The target is the protein ApaG from Parvibaculum lavamentivorans: MYSAMTRSINILVEPTYLEDQSEPDQDYYVWAYHVTIENKGPETVRLRARYWKITDATGHVHEVRGPGVVGEQPLLRPGEKFEYTSGTPLGAPSGIMFGNYEMETAEGEKFEVDIPAFSLDSPHAKRMLH

The starting antibody Fv, numbered sequentially along each chain: VH: QVQLQESGPGLVKPSETLSLTCTVSGFTNSNNLYHWVRQAPGKGLEWLGVIDISGWTWYNTPFTSRLTISVDTSKNQFSLKLSSVTAADTAVYYCARSEGGGFDHWGQGTLVTVSS VL: EIVLTQSPDFQSVTPKEKVTITCRASQSVFPELHWYQQKPDQSPKLLIKHASELVSGIPSRFSGSGSGTDFTLTINSLEAEDAATYYCQQIMNSPFTFGQGTKLEIK

Predicted starting complex, target first:
């Protein structure tokens, strides 16, 4: 479980390796990640856009940028939360993800909320150092 | 049930502004997003941009300098303006609504021809 | 931008047969891939969302599968009214893009 808080907006991420959807023999590795977005502050905010950067163990980089999450722009009143699950494949047995969400207040003020950096780990990652 | 219908001139001269309106039967969910999509004759679908009822927009990058999407909630309408048109902008234009990412309701489409 | 390449471009099909249409993305789009049906002179109709979720009111002969970059729309027992052009769409990354389409005709 990875977490970060920005302006009282808490982001929790739980990555899970999907063995059933992965094909290690073909360098195809899949993770799900469950995201919880919780408004612990006094102001109502709406999620407007997301950015993700995914880097695999070979240094290959994939970026995601777009409006909303899972086709939605959730409105979060004080104390409310929104949860979703998405996924990503990699061409390597491990990697790192991080990013941000752009939020907007009812008054139209925009701010970024950090998504915690988290590792994408699998049982197929090789270890080379002592 | 939400219904969408496009309206506007079917013929626009080159270098002028294409202007279309989508009339929605009602804005019942503030989480819905409203899109413009076009289809050139014999070609595939091209997404142009999105708006919500607050006026928040996101445009397809090649169109950011020419495209304006706006909403008028008092008239149950959202609109498209595309400036400096050429023959390449000839297409059927659709408005559509999305909920949870799928574009689940579409207007019937309106053909706009750019010709002198 | 993410390119979606559908296969085949065109297929002439017999009623009651199984039809498979593929969509390959230039980058990962799972799970934000949707399928649409467009009949002549009509607007697109949403069939499948999020790769595999059948939309309410769509016949159960339609199904979707896939992950990452490779996706499939299946019609298990083709009906005459299924003659149409089919499009995949990704909304994972801006700009949202559609595949070039797959046209199905009845023999």
């Amino acid at each position: 479980m990875y977490s970060a808080m920005t302006r009282s907006i808490n982001i929790l991420v739980e990555p899970t390796y999907l063995e059933d959807q992965s094909e290690p023999d073909q360098d195809y590795y899949v993770w799900a990640y469950h995201v919880t977005i919780e408004n612990k502050g006094p102001e109502t905010v709406r999620l407007r856009a997301r950015y993700w950067k995914i880097t695999d163990a070979t240094g290959h980089v994939h970026e995601v940028r777009g409006p909303g999450v899972v086709g939605e722009q959730p409105l979060l009143r004080p104390g409310e939360k929104f949860e979703y699950t998405s996924g990503t494949p990699l061409g390597a047995p491990s990697g790192i993800m991080f990013g941000n969400y752009e939020m907007e207040t009812a008054e139209g003020e925009k701010f970024e909320v950090d998504i915690p950096a988290f590792s994408l780990d699998s049982p197929h990652a090789k270890r080379m150092l002592h | 049930q939400v219904q969408l219908q496009e309206s506007g001139p079917g013929l626009v001269k080159p270098s002028e502004t294409l202007s279309l309106t989508c009339t929605v039967s009602g804005f019942t969910n503030s989480n819905n997003l409203y899109h413009w999509v076009r289809q050139a004759p014999g070609k595939g679908l091209e997404w142009l941009g999105v708006i919500d009822i607050s006026g928040w927009t996101w445009y397809n990058t090649p169109f950011t300098s020419r495209l304006t999407i706006s909403v008028d909630t008092s008239k149950n309408q959202f609109s498209l303006k595309l400036s400096s048109v050429t023959a390449a902008d000839t297409a059927v234009y659709y408005c559509a609504r999305s909920e949870g990412g799928g574009f689940d309701h579409w207007g019937q489409g309106t053909l706009v021809t750019v010709s002198s | 931008e993410i390119v979606l390449t559908q296969s085949p471009d065109f297929q002439s099909v017999t009623p009651k047969e199984k039809v498979t249409i593929t969509c390959r993305a230039s980058q990962s789009v799972f799970p934000e891939l949707h399928w649409y049906q467009q009949k002549p002179d009509q607007s697109p109709k949403l069939l499948i969302k999020h790769a595999s979720e059948l939309v309410s009111g769509i016949p159960s002969r339609f199904s979707g599968s896939g992950s990452g970059t490779d996706f499939t729309l299946t019609i298990n027992s083709l009906e005459a009214e299924d003659a149409a052009t089919y499009y995949c769409q990704q909304i994972m990354n801006s700009p949202f893009t559609f595949g070039q389409g797959t046209k199905l005709e009845i023999k």

All structures and binding outcomes here are computed predictions, not measurements.

## Step 1: Histidine and tyrosine

Is it true that light-chain E32H+F96Y leaves binding unaffected?

Prediction: Yes, essentially, so the starting design stays. Light-chain His32 still rests against target Val70, adding contact with Ser86 and a hydrogen bond to the Thr85 backbone. Light-chain Tyr96, however, only grazes target Pro67, where phenylalanine packed, and two hydrogen bonds disappear elsewhere. Gains and losses may cancel.

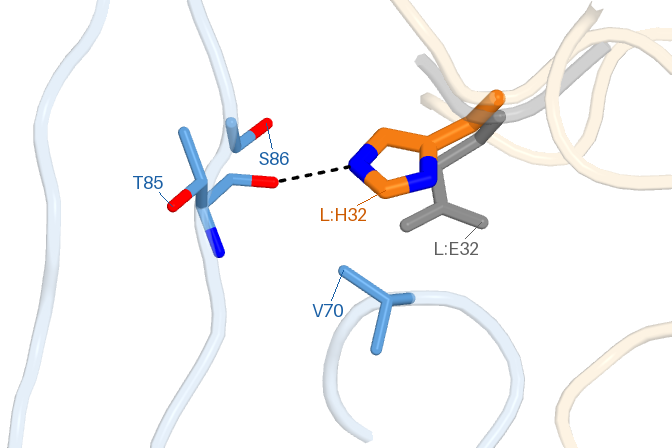
Light-chain E32H by target Val70, Thr85 and Ser86 (blue), with the old side chain gray, the new one orange and the old binder overlaid on the new pose. The close-ups each come from a single predicted structure, whose polar contacts are dashed; the text goes by what most predictions agree on, which may be fewer bonds.

## Step 2: Three aromatic swaps

After heavy-chain W56Y and light-chain F30W+F96W, does binding go down?

Prediction: No, it goes up, making this the best design so far. Heavy-chain Tyr56 gives up target Pro67 but still lies against Arg48 and Gln73, and its hydroxyl can now hydrogen-bond to Glu102. The larger light-chain Trp30 settles onto target Gly87, which phenylalanine only brushed, while light-chain Trp96 maintains the contact with target Pro67.

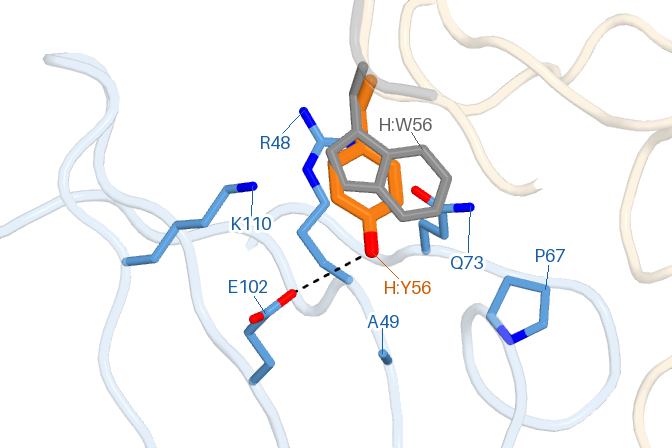
Heavy-chain W56Y among target Arg48, Pro67, Gln73 and Glu102.

## Step 3: Four polar side chains

Which way does affinity move with heavy-chain N31E+G100N+G101S and light-chain W96Q?

Prediction: Sharply downward, with no reliable bound pose. Previously, heavy-chain Asn31 and Gly101 hydrogen-bonded to target Arg46 and Gly71, and light-chain Trp96 covered target Pro67. Losing that ring, or the glycines' backbone freedom, could be responsible.

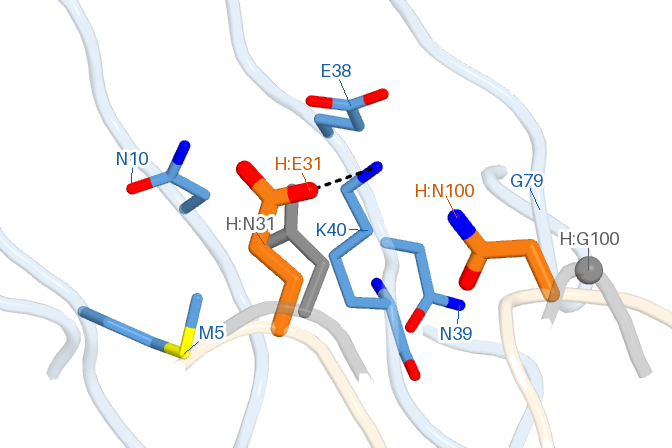
Heavy-chain N31E+G100N near target Glu38, Asn39 and Lys40, with the old binder overlaid on the new pose.

## Step 4: Redistributing bulk

Would heavy-chain W58F and light-chain M92Q+N93W leave binding unchanged?

Prediction: No, it drops steeply, and the pose is uncertain. Heavy-chain Trp58 had spanned target Ala49, Gly66 and Pro67, while light-chain Met92 and Asn93 hydrogen-bonded to target Arg50 and Arg65. Phenylalanine may cover too little, or the new tryptophan may crowd its neighbours.

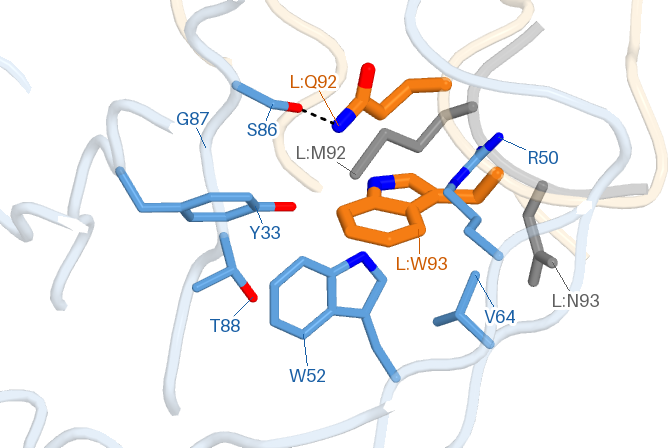
Light-chain M92Q+N93W near target Arg50, Trp52 and Val64.

## Step 5: Hydrophobic replacements

Does binding fall after heavy-chain G101L and light-chain N93I+W96F?

Prediction: Yes, a long way, and no dependable pose emerges. Isoleucine lacks the polar group with which light-chain Asn93 bonded to the target's Arg65 backbone. Leucine may also obstruct the backbone pairing of heavy-chain Gly101 with target Gly71.

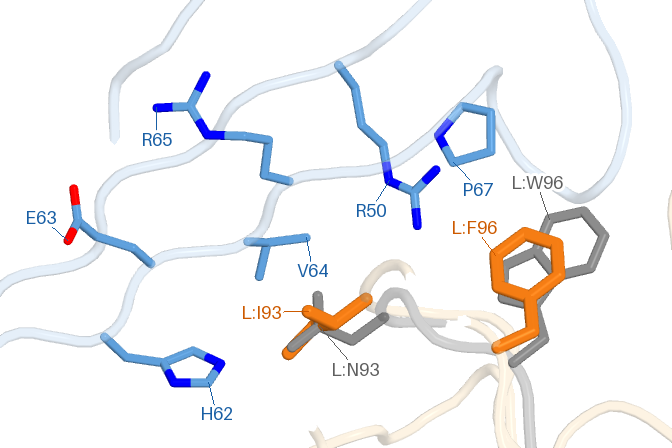
Light-chain N93I+W96F near target Val64, Arg65 and Pro67.

## Step 6: Rings and an aspartate

Where does affinity go with heavy-chain Y56W+G100Y and light-chain N93D+W96F?

Prediction: It stays about level, so the step 2 design remains. Heavy-chain Trp56 loses the bond to target Glu102 but regains Pro67, and heavy-chain Tyr100 adds packing against target Val70, perhaps compensating. Light-chain Asp93 and Phe96 preserve their predecessors' contacts.

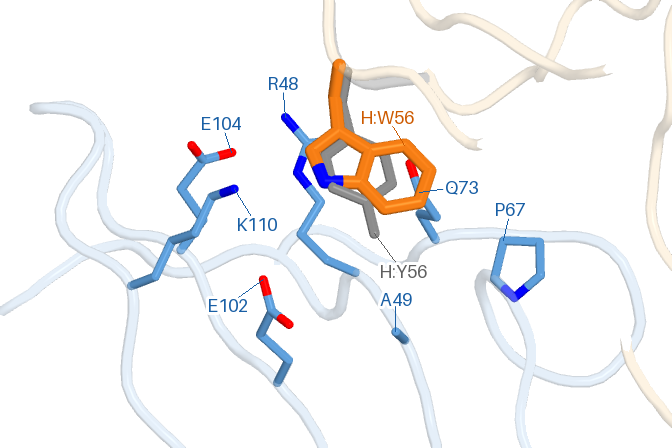
Heavy-chain Y56W among target Arg48, Pro67, Gln73 and Glu102.

## Step 7: Serines to aromatics

Is binding unaffected by heavy-chain S30Y+S54W?

Prediction: No, it falls heavily, leaving no trustworthy pose. Heavy-chain Ser30 and Ser54 had hydrogen-bonded to target Arg46 and Arg48, respectively. Large rings probably cannot reproduce those short polar contacts.

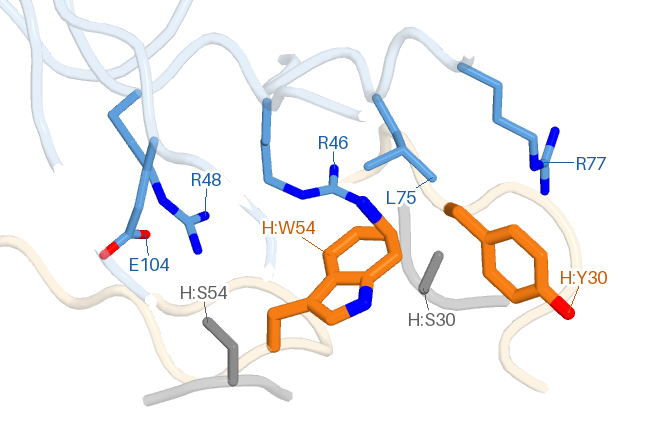
Heavy-chain S30Y+S54W near target Arg46, Arg48 and Leu75.

## Step 8: The first loop of each chain

Does binding weaken with heavy-chain S30D+N31Q and light-chain W30F?

Prediction: Yes, it goes down. Heavy-chain Asp30 forms a salt bridge with target Arg77, while heavy-chain Gln31 leaves target Arg46 for Leu75. Light-chain Phe30 hardly reaches target Gly87. The new contacts apparently do not repay the lost ones.

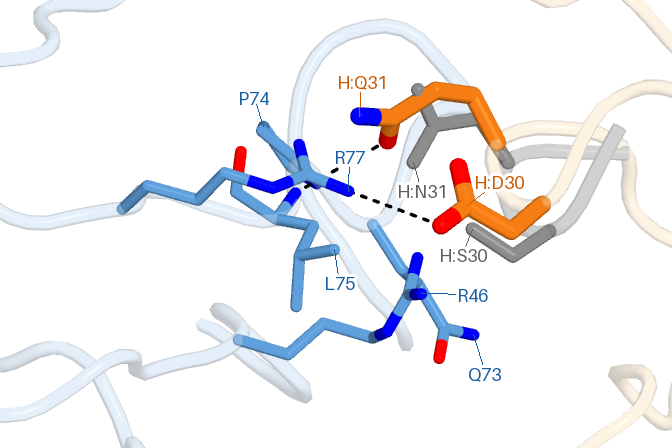
Heavy-chain S30D+N31Q beside target Arg46, Leu75 and Arg77.

## Step 9: Earlier rings with histidine

In which direction do heavy-chain Y56W and light-chain W30F+E32H move affinity?

Prediction: Far downward. Light-chain His32 bonds to the target's Thr85 backbone, but light-chain Phe30 only skims target Ser86 and Gly87. Heavy-chain Trp56 trades the hydrogen bond with target Glu102 for contact with Pro67, possibly a costly exchange.

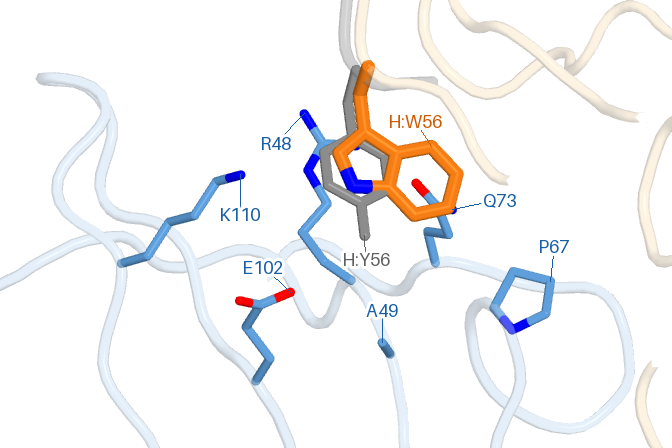
Heavy-chain Y56W beside target Arg48, Pro67 and Glu102.

## Step 10: Aliphatic to aromatic

Is it true that heavy-chain L33Y and light-chain I91Y+M92W make no difference to binding?

Prediction: No, it drops greatly, and the binder cannot be placed with confidence. Heavy-chain Leu33 had rested on target Gln73, light-chain Ile91 lay near target Val70, and the light-chain Met92 backbone bonded to target Arg50. Three added rings may overfill the interface.

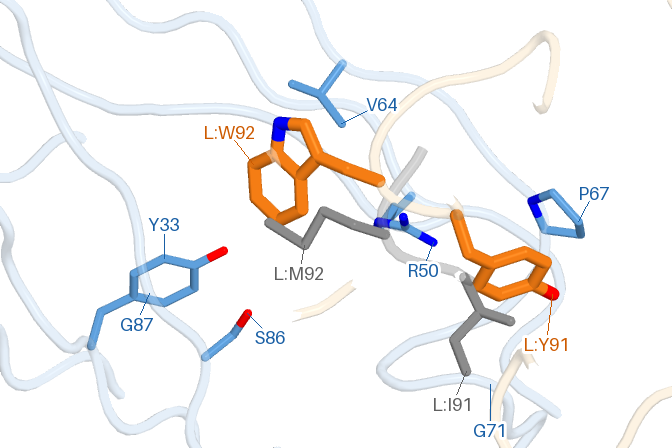
Light-chain I91Y+M92W near target Arg50, Val64 and Gly71.

## Step 11: Two glutamines

After heavy-chain D52Q+S54Q, does binding decline?

Prediction: Yes, severely, with no reliable pose. Both residues had engaged target Arg48, heavy-chain Asp52 through a salt bridge and Ser54 through a hydrogen bond. Glutamine is longer than either and uncharged, so the pair probably fits this arginine poorly.

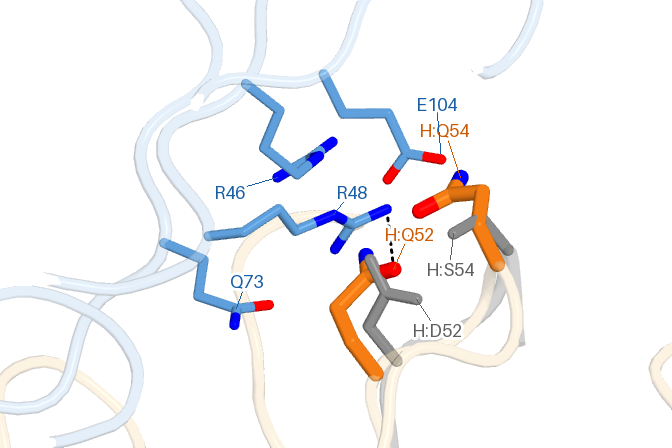
Heavy-chain D52Q+S54Q near target Arg46, Arg48 and Gln73.

## Step 12: A light-chain pair

Which way does affinity go with light-chain W30F+E32H?

Prediction: Upward, and this becomes the best design so far. Light-chain Phe30 now nestles among target Leu18, Ala32, Thr85, Ser86 and Gly87, where tryptophan packed only against Gly87. Light-chain His32 adds its bond to the target's Thr85 backbone.

This design differs from step 9 only in keeping heavy-chain Tyr56, so tyrosine is strongly preferred in this setting, plausibly for its bond to target Glu102. Step 6 suggests other replacements can offset its loss.

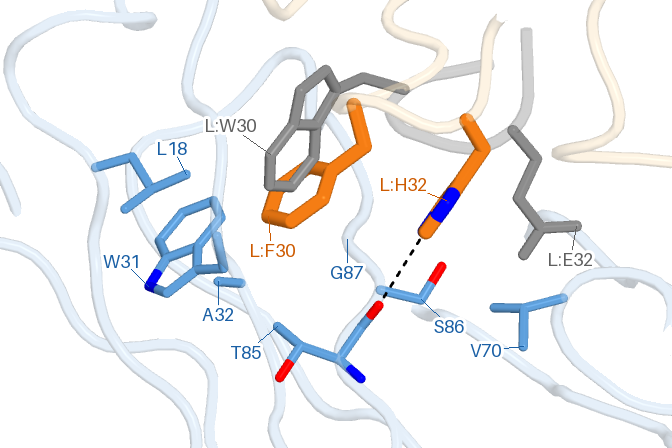
Light-chain W30F+E32H beside target Leu18, Val70, Thr85 and Gly87.

## Step 13: Two acids

Would light-chain H32E+N93D leave binding as it is?

Prediction: Yes, roughly, so the step 12 design stays. Light-chain Glu32 loses the bond to the target's Thr85 backbone, and light-chain Phe30 packs less widely. Light-chain Asp93 exchanges target Arg50 for Val64 and the Arg65 backbone, which may restore the balance.

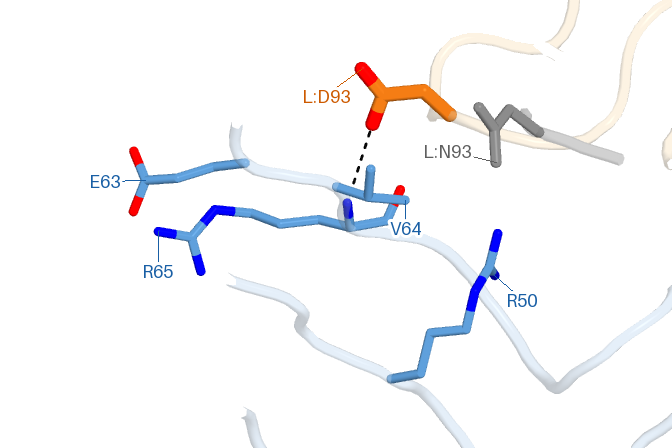
Light-chain N93D beside target Arg50, Val64 and Arg65.

## Step 14: Charges and a tryptophan

Does binding drop with heavy-chain S30D and light-chain F30W+P31K+N93D?

Prediction: No, it rises slightly, and all four replacements carry forward. Heavy-chain Asp30 turns a hydrogen bond with target Arg46 into a salt bridge. Light-chain Trp30 keeps the broad packing and bonds to the target's Thr85 backbone as light-chain His32 loses that bond. Light-chain Lys31, like proline, makes no lasting contact, and light-chain Asp93 loses the bond to target Arg50. No single replacement can take the credit.

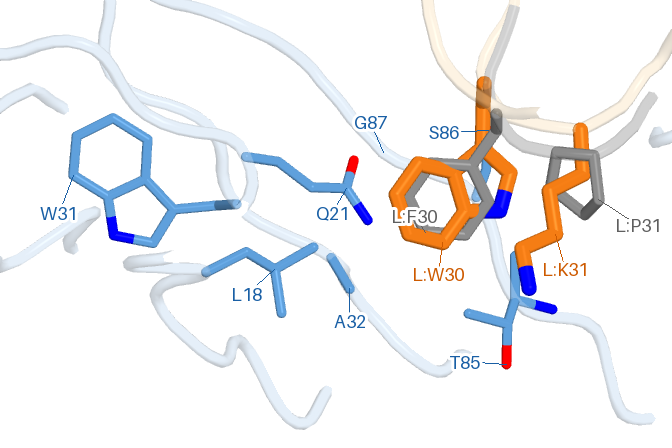
Light-chain F30W+P31K near target Leu18, Ala32, Thr85 and Gly87.

## Step 15: Branched side chains

Where do heavy-chain L33T and light-chain I91L take affinity?

Prediction: Steeply downward, with the pose unresolved. Heavy-chain Leu33 had packed against target Gln73, and light-chain Ile91 against target Val70. Exact shape may matter here, though these contacts alone do not explain so large a loss.

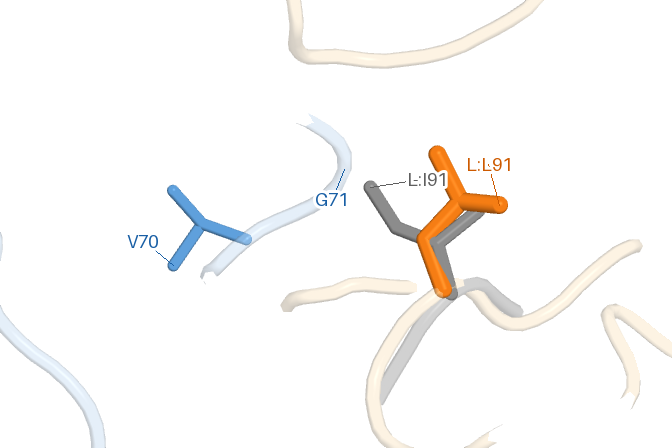
Light-chain I91L near target Val70 and Gly71.

## Step 16: Threonine and two acids

Is binding unchanged by heavy-chain S98T+E99D and light-chain H32E?

Prediction: No, it rises, and all three are kept. Heavy-chain Thr98 just brushes target Gly71 and heavy-chain Asp99 has no stable contact; neither predecessor had one. Light-chain Glu32 stays against target Val70 but loses histidine's bond to Ser86. Elsewhere, light-chain His50 meets target Val70, and light-chain Asp93 engages target Val64 and the Arg65 backbone. The benefit may be indirect, through shifted loops.

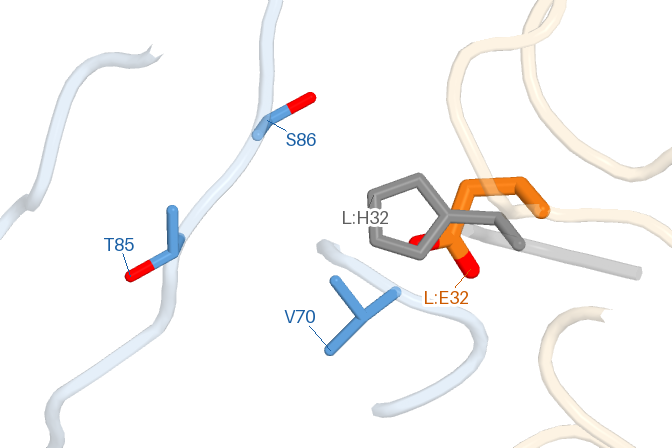
Light-chain H32E beside target Val70, Thr85 and Ser86.

## What ApaG wants from a binder

The step 16 design is the best overall, predicted to bind far better than the start, with a confidently modelled interface. It carries heavy-chain S30D+W56Y+S98T+E99D and light-chain F30W+P31K+N93D+F96W.

Its sequence: VH: QVQLQESGPGLVKPSETLSLTCTVSGFTNDNNLYHWVRQAPGKGLEWLGVIDISGYTWYNTPFTSRLTISVDTSKNQFSLKLSSVTAADTAVYYCARTDGGGFDHWGQGTLVTVSS VL: EIVLTQSPDFQSVTPKEKVTITCRASQSVWKELHWYQQKPDQSPKLLIKHASELVSGIPSRFSGSGSGTDFTLTINSLEAEDAATYYCQQIMDSPWTFGQGTKLEIK

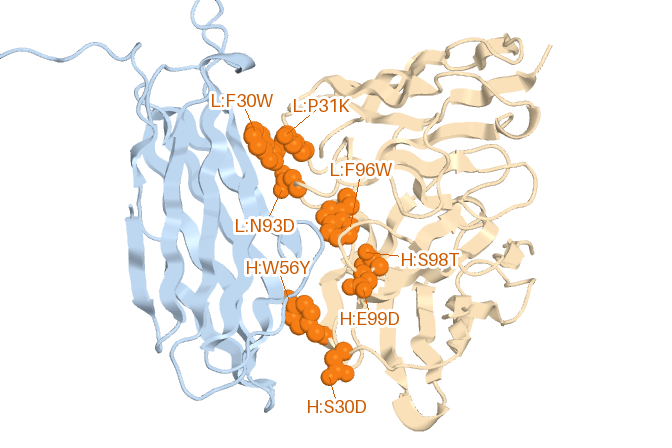
The final complex, with the target pale blue, the binder pale orange and side chains that differ from the start as orange spheres.

The predictions favor short polar or acidic side chains facing the target's arginines: heavy-chain Asp30 or Ser30 and Asn31 near target Arg46, and heavy-chain Asp52 and Ser54 at target Arg48. Beside them, heavy-chain Tyr56 combines packing with a hydrogen bond to target Glu102.

They also favor aromatic cover, with heavy-chain Trp58 and light-chain Trp96 on target Pro67, and light-chain Trp30 or Phe30 on the target patch around Leu18 and Gly87. Light-chain Met92, Asp93 and Ser94 supply hydrogen bonds, all involving backbone, to target Arg50 and Arg65. Light-chain Asn93 also serves, and the choice between light-chain Glu32 and His32 at target Val70 depends on the accompanying replacements.

The predictions discourage bulky or long side chains at the arginines, hydrophobic ones at light-chain position 93, and replacing heavy-chain Leu33, heavy-chain Gly101 or light-chain Ile91. Each of these warnings comes from combined replacements, so the blame on any one position remains an inference.